The target is a bacterial UPF0033 domain-containing protein.

Target sequence: MSREIRVDKILDVKGLSCPGPTVLTMKALEGMKKGKVLQVIANDTSTRLAIPSLCMNTGYELLEFREDEGTLYFFIKS

Starting minibinder: PRFPRPFNRIMTRGRRRLKRAKSKEEARRIHREAKRKLRRALRRQLRLNGPSKAKAIRDGAANNMSLIDYLFERAKERR

Predicted complex (target, then binder):
């Protein structure tokens, strides 16, 4: 049974390297109403650790992480 | 997560203290202290790990330094 996550905003940061994806993710989350879902799409390998760490530090909930052919997908509740 | 643990404590405390700062001067002090601690943690992590992990460690430190800079600017805007 596949999980269905409704996405309210997509942040595409493919092609950006550290620290761009992390800073832009923080800015996007702070600009969103509480309880919405941000999808972050990245391909910099540092995001595999940096985005979960951001969520842990800020209290934003990381709903799901997916990785497919070098592309990383993070679903974060604002 | 295993890699960012020494940075996590610095970031959690720094973020909390910046949110609670009551003046621009206090925010500047908190910001400088957090950056100093991040640089110290970075040097420690590079010493404790081999060169194969150096890029990941530097990336983690840079991400956290950029985040604390952003949070400091936010704290200044509230004043």
């Amino acid at each position: 049974m596949s999980r269905e996550i409704r996405v309210d905003k997509i942040l595409d940061v493919k092609g950006l390297s550290c620290p761009g994806p992390t800073v832009l993710t923080m800015k996007a989350l702070e600009g969103m109403k509480k309880g919405k879902v941000l999808q972050v799409i990245a391909n910099d390998t540092s995001t595999r650790l940096a985005i979960p760490s951001l969520c842990m530090n800020t209290g934003y909930e990381l709903l799901e992480f997916r990785e497919d052919e070098g592309t990383l997908y993070f679903f974060i509740k604002s | 997560p295993r890699f960012p643990r020494p940075f996590n404590r610095i970031m959690t405390r720094g973020r909390r203290r910046l949110k609670r700062a009551k003046s621009k001067e206090e925010a500047r002090r908190i910001h400088r202290e957090a950056k100093r601690k991040l640089r110290r943690a970075l040097r420690r992590q590079l010493r404790l790990n081999g060169p194969s992990k150096a890029k990941a460690i530097r990336d983690g430190a840079a991400n956290n330094m950029s985040l604390i800079d952003y949070l400091f600017e936010r704290a200044k805007e509230r004043r």

All structures and binding effects described here are computed predictions; none has been measured.

## Variant 1: N63S

In the starting design, our first template, N63 on binder helix 3 lies against target C18, P19 and T22 and hydrogen bonds to T22. Swapping it for serine is predicted to destabilize the complex, so the template stays. No reliable bound pose emerges, but serine may be too short to reach asparagine's partners.

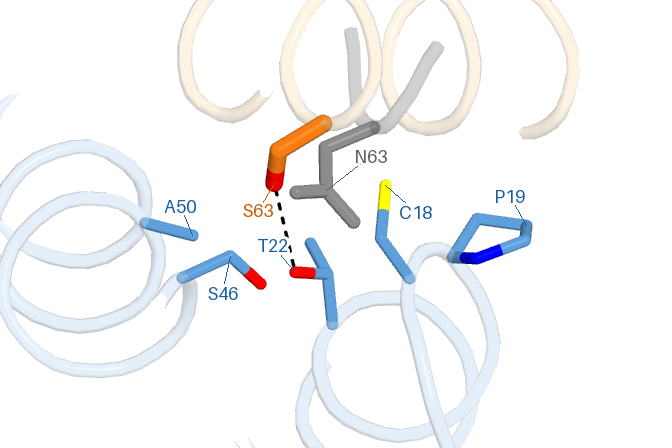
N63S beside target C18, P19, T22, S46 and A50, with the old side chain gray, the new one orange and target residues blue. In every panel, a dashed line is a polar contact in that particular model; the text counts only contacts that most of the models share.

## Variant 2: D59F

Phenylalanine replaces binder D59, which sits a turn earlier and touches target C18 and S46. Predicted affinity decreases sharply, and the swap is dropped. The variant cannot be placed on the target with confidence; a bulky ring plausibly fits poorly where a small, charged group sat.

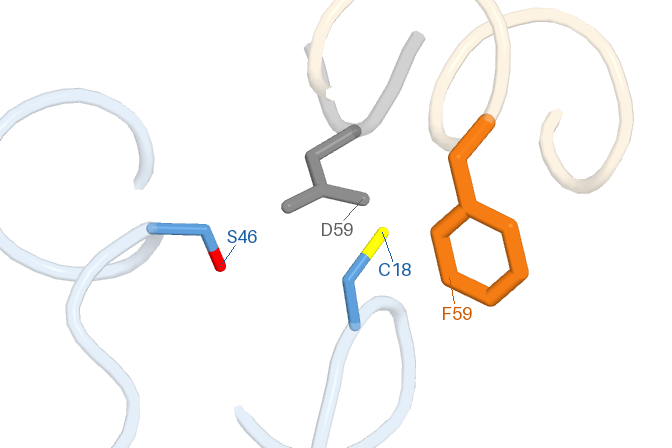
D59F laid onto the template's pose, near target C18 and S46.

## Variant 3: N63M

Methionine now takes the place of binder N63 against target C18, P19 and T22. It scores below the template, so asparagine stays. The binding geometry is again uncertain. Methionine has plenty of reach, which suggests that the missing amide and its hydrogen bonding matter as well as length.

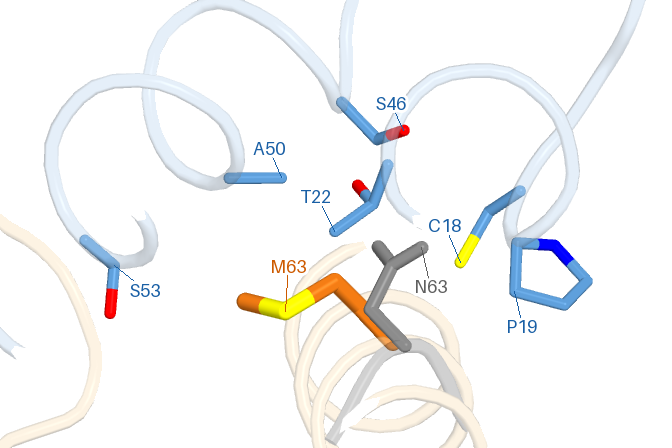
N63M among target C18, P19, T22, S46, A50 and S53.

## Variant 4: G60F

Binder G60, on helix 3, has no consistent contact with the target. Phenylalanine here is computed to be strongly favorable, and this variant becomes the template.

The ring lies across target L49, A50 and S53. Binder P1 also picks up target L49 and binder N63 reaches target A50, while binder L67 leaves target T22. The likely benefit is burial of a largely nonpolar patch that glycine cannot cover. Replacing a flexible glycine may also steady the helix.

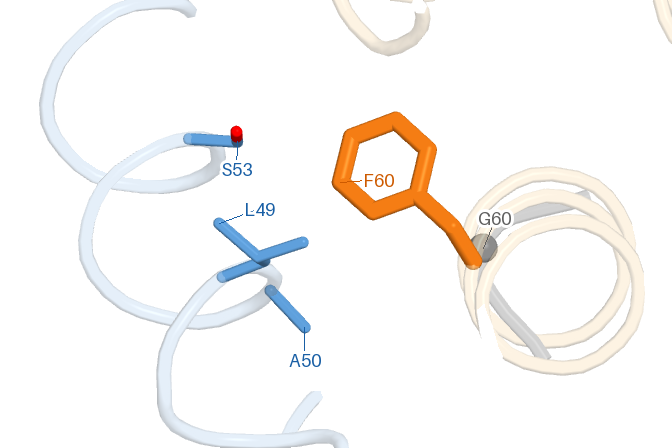
G60F with target L49, A50 and S53.

## Variant 5: N63L

In the new template, binder N63 touches target C18, P19 and A50 and hydrogen bonds to T22 and S46. Leucine, similar in size but nonpolar, is predicted to be very damaging and is not kept.

It contacts target C18, P19, T22 and A50, but its side chain cannot hydrogen bond. Elsewhere, binder N8 loses its bond to target S53, and binder P1 and F60 lose target L49 and A50, respectively. Filling the space apparently does not make up for leaving the target's hydroxyl-bearing residues without their partner.

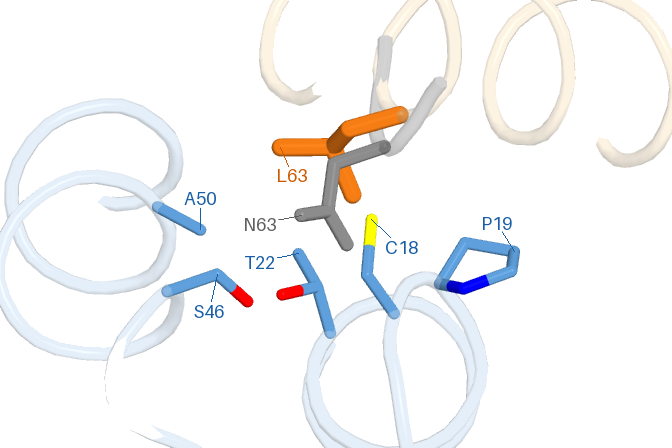
N63L with target C18, P19, T22, S46 and A50.

## Variant 6: N63F

This swap puts phenylalanine in place of binder N63, the hydrogen-bond partner of target T22 and S46. Predicted affinity decreases, leaving the template unchanged. The ring meets target T22, A50, S53 and L54, away from the C18 and P19 loop, and binder L67 and Y70 lose target M26 and V23, respectively. As with the other replacements here, losing a well-placed amide is the probable cost.

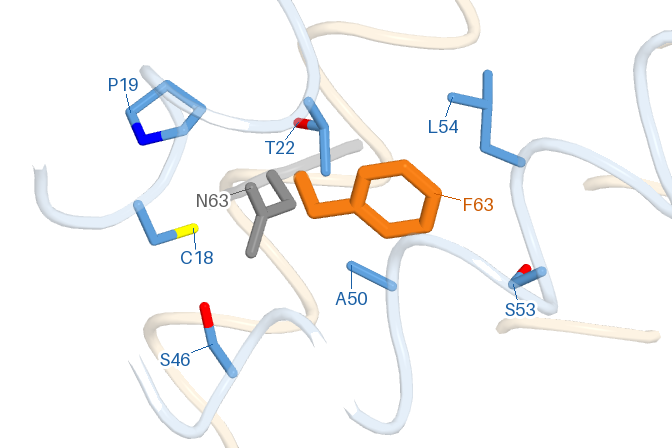
N63F with target C18, P19, T22, S46, A50, S53 and L54.

## Variant 7: L67Q

Binder L67, on helix 3, rests on target M26 and L54 and is changed to glutamine. The variant scores about level with the template, which keeps leucine. Glutamine holds both contacts and adds target T22, so its methylene groups may supply enough of the same packing.

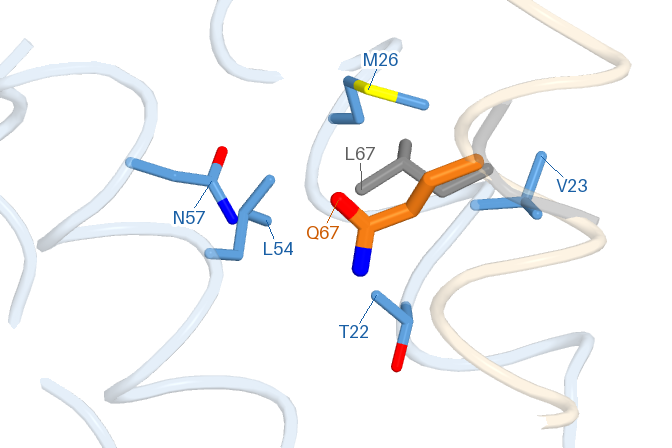
L67Q near target T22, V23, M26, L54 and N57.

## Variant 8: F3M

Methionine replaces F3, which touches target L49 from the binder's N-terminal loop. The swap is predicted to be tolerated, without a gain, and is not carried forward. Methionine only grazes L49, and binder P1 loses its contact there too, suggesting that this loop's packing contributes little.

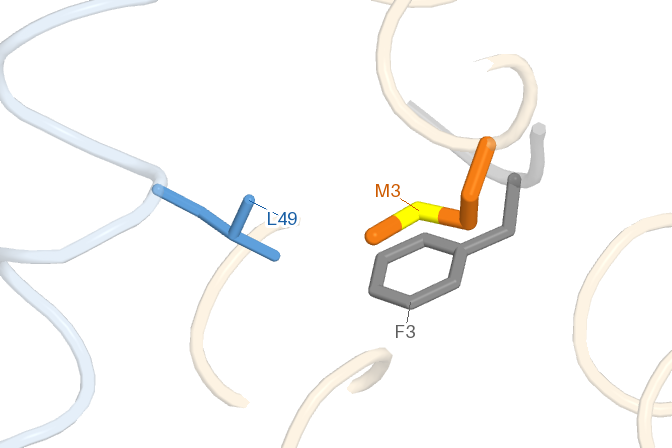
F3M beside target L49.

## Variant 9: P1H

Binder P1, in the same loop and also against target L49, becomes histidine. Predicted affinity is essentially unchanged, and proline stays. Histidine finds no lasting partner on the target, which again points to a dispensable contact.

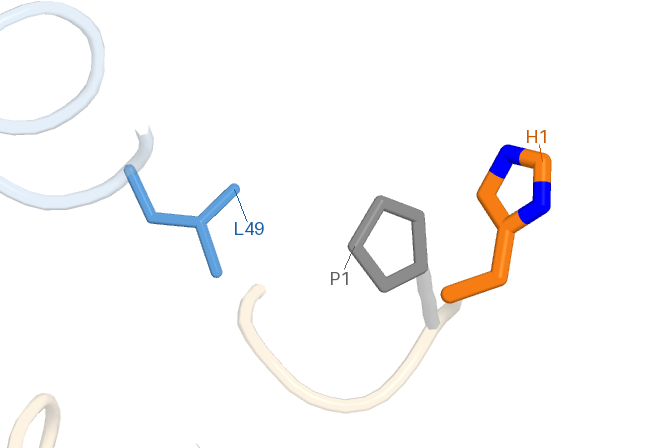
P1H beside target L49.

## Variant 10: S66A

S66 on binder helix 3 sits against target P19, and a swap to alanine removes its hydroxyl. This is predicted to stabilize the complex greatly, so S66A joins G60F in the template.

Alanine still touches P19, and binder N63 gains packing against target T22. Such a small change in contacts does not fully explain the effect. A methyl group probably suits proline's nonpolar ring better than a hydroxyl that must shed water, and alanine also favors helices more than serine does.

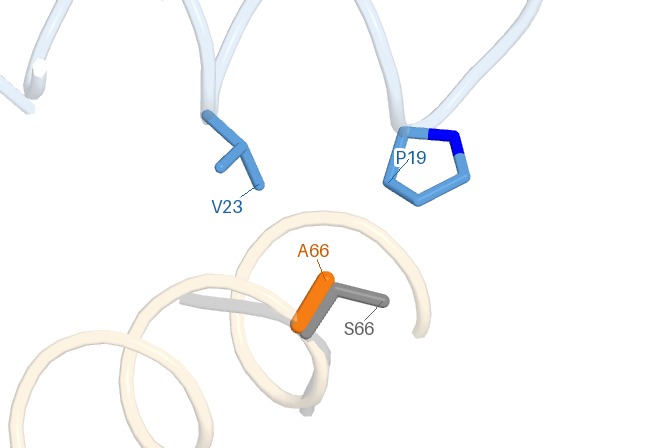
S66A with target P19 and V23.

## Variant 11: F60W

Binder F60, which covers target L49, A50 and S53, is enlarged to tryptophan. The variant scores far below the template and is set aside.

The indole keeps L49 and S53 but loses A50. Binder P1 and F3 come off target L49, and binder N8 loses its hydrogen bond to target S53, although binder R15 and D59 gain target N57 and C18, respectively. The patch seems to fit a single ring, with a larger one disturbing its neighbors.

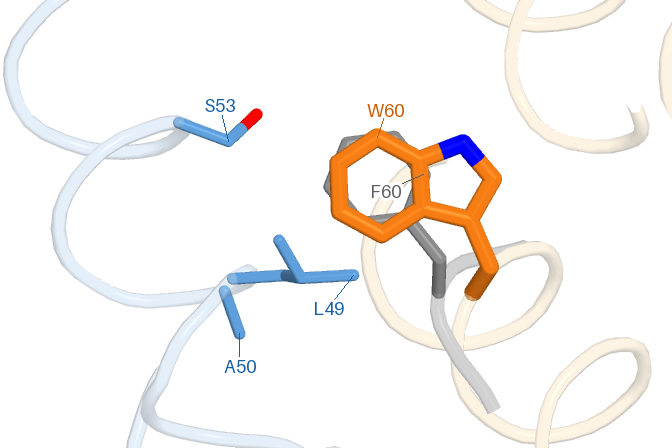
F60W with target L49, A50 and S53.

## Variant 12: R43K

Lysine replaces R43 on binder helix 2, a residue with no persistent target contact. The swap is computed to be neutral and is not adopted. Lysine does not engage the target either, and it preserves the positive charge, so the interface presumably notices little.

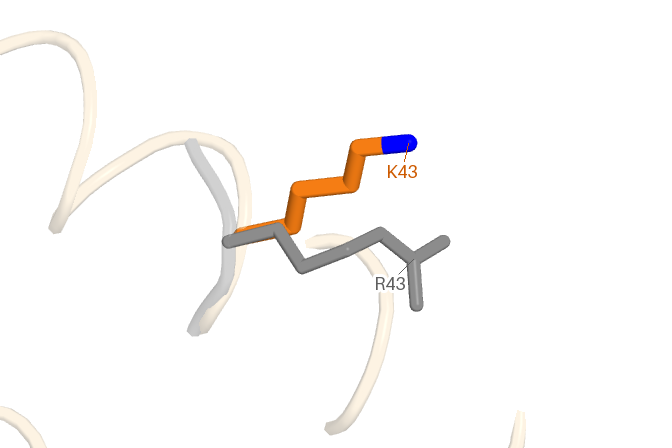
R43K, with no target residue close enough to draw.

## Variant 13: R15Y

R15 on binder helix 1 leans on target T58 and is swapped for tyrosine. Predicted affinity increases, and the template now carries G60F, S66A and R15Y.

Tyrosine touches the same threonine, so the new contacts lie elsewhere: binder N8 packs against and hydrogen bonds to target N57, and binder L71 reaches target M26. A rigid ring may seat this part of the binder better than a long, flexible arginine.

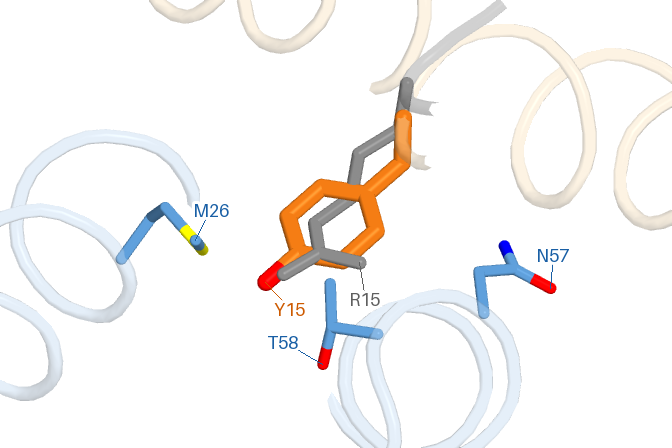
R15Y near target M26, N57 and T58.

## Variant 14: T12E

Binder T12, on helix 1, hydrogen bonds to target N57. With glutamate in its place, predicted affinity stays about the same, and the template keeps threonine. Glutamate touches N57 without the hydrogen bond, so that bond may be worth little more than the ones water would supply.

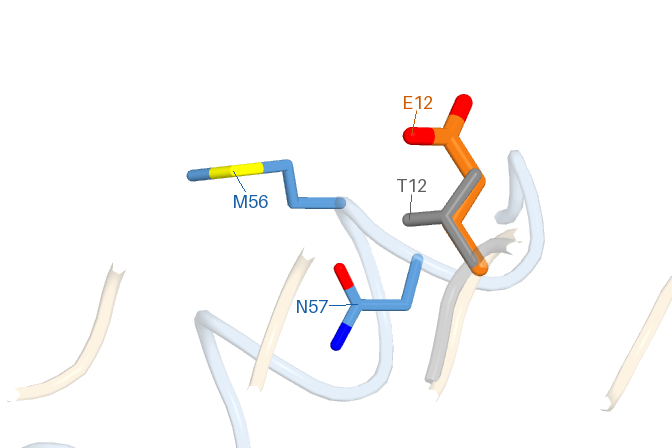
T12E with target M56 and N57.

## Variant 15: A66W

Tryptophan replaces binder A66, whose methyl group meets target P19. The swap is computed to be highly unfavorable, and alanine is retained.

The indole lies on target T22, V23 and M26 instead of P19. Binder N63 loses target C18, which binder D59 picks up, and binder N8 trades target N57 for M56. There is probably too little room beside P19, so the extra bulk shifts the surrounding interface.

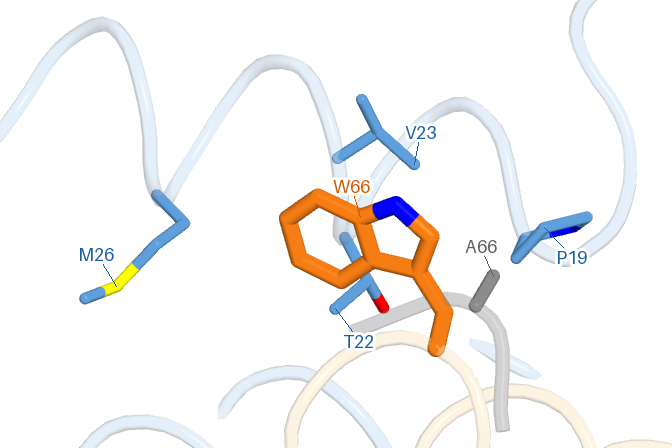
A66W with target P19, T22, V23 and M26.

## Variant 16: Y70Q

Y70 on binder helix 3 spans target V23, M26, K27 and E30 and hydrogen bonds to E30. Changing it to glutamine is predicted to destabilize the complex, so tyrosine stays.

Glutamine touches M26 and bonds to the V23 backbone but gives up K27 and E30. Binder N63 and L71 also lose target C18 and M26, respectively. The new hydrogen bond apparently cannot replace a broad ring with a polar tip.

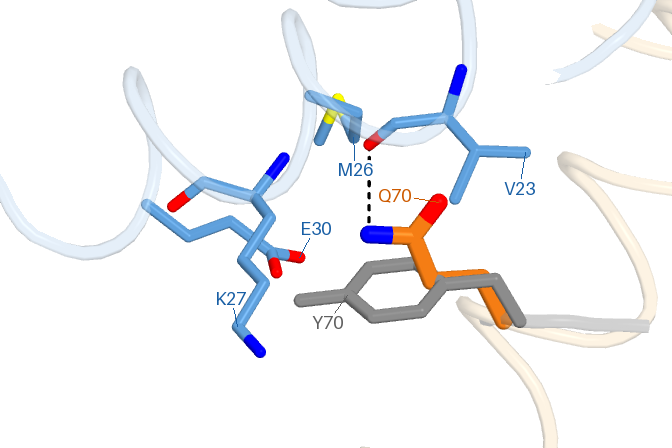
Y70Q with target V23, M26, K27 and E30.

## Variant 17: T12A

Binder T12, with its hydrogen bond to target N57, is trimmed to alanine. This is predicted to be tolerated but brings no advantage, and the template is unchanged. Alanine simply rests against N57, supporting the inference from glutamate that this bond is optional.

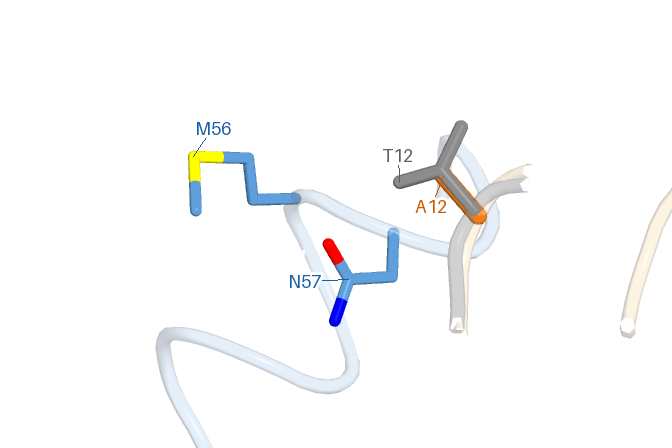
T12A with target M56 and N57.

## The final design and what the target favors

The best design overall carries G60F, S66A and R15Y. It scores far above the start in predicted affinity, and its interface is modelled with confidence.

Final sequence: PRFPRPFNRIMTRGYRRLKRAKSKEEARRIHREAKRKLRRALRRQLRLNGPSKAKAIRDFAANNMALIDYLFERAKERR

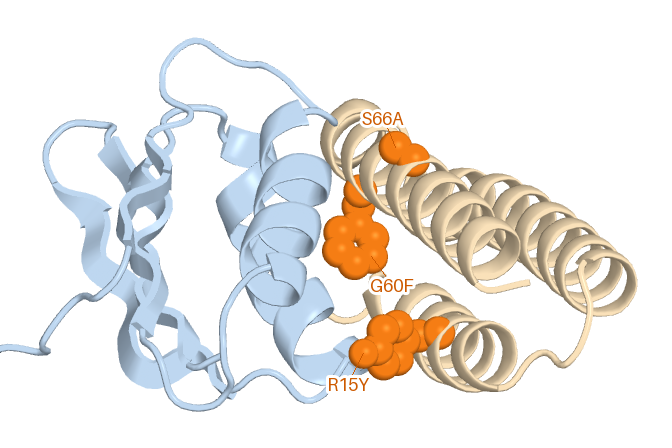
The whole final complex, with the target pale blue, the binder pale orange and side chains that differ from the start as orange spheres.

The predictions favor an interface carried mainly by binder helix 3. They prefer phenylalanine at binder position 60, over target L49, A50 and S53, and a small nonpolar alanine at 66, against target P19. Between them, binder N63 supplies an amide for target T22 and S46. Further along, binder Y70 covers the target helix from V23 to E30, and binder R74 forms a salt bridge with E30, though no swap tests it. On binder helix 1, tyrosine is preferred to arginine at 15, against target T58.

Binder positions 1, 3, 12, 43 and 67 are predicted to tolerate the swaps tried. The changes to avoid, by these predictions, are tryptophan at 60 or 66, phenylalanine for the small acidic residue at 59, glutamine for the ring at 70, and either serine or a hydrophobic side chain in place of the asparagine at 63.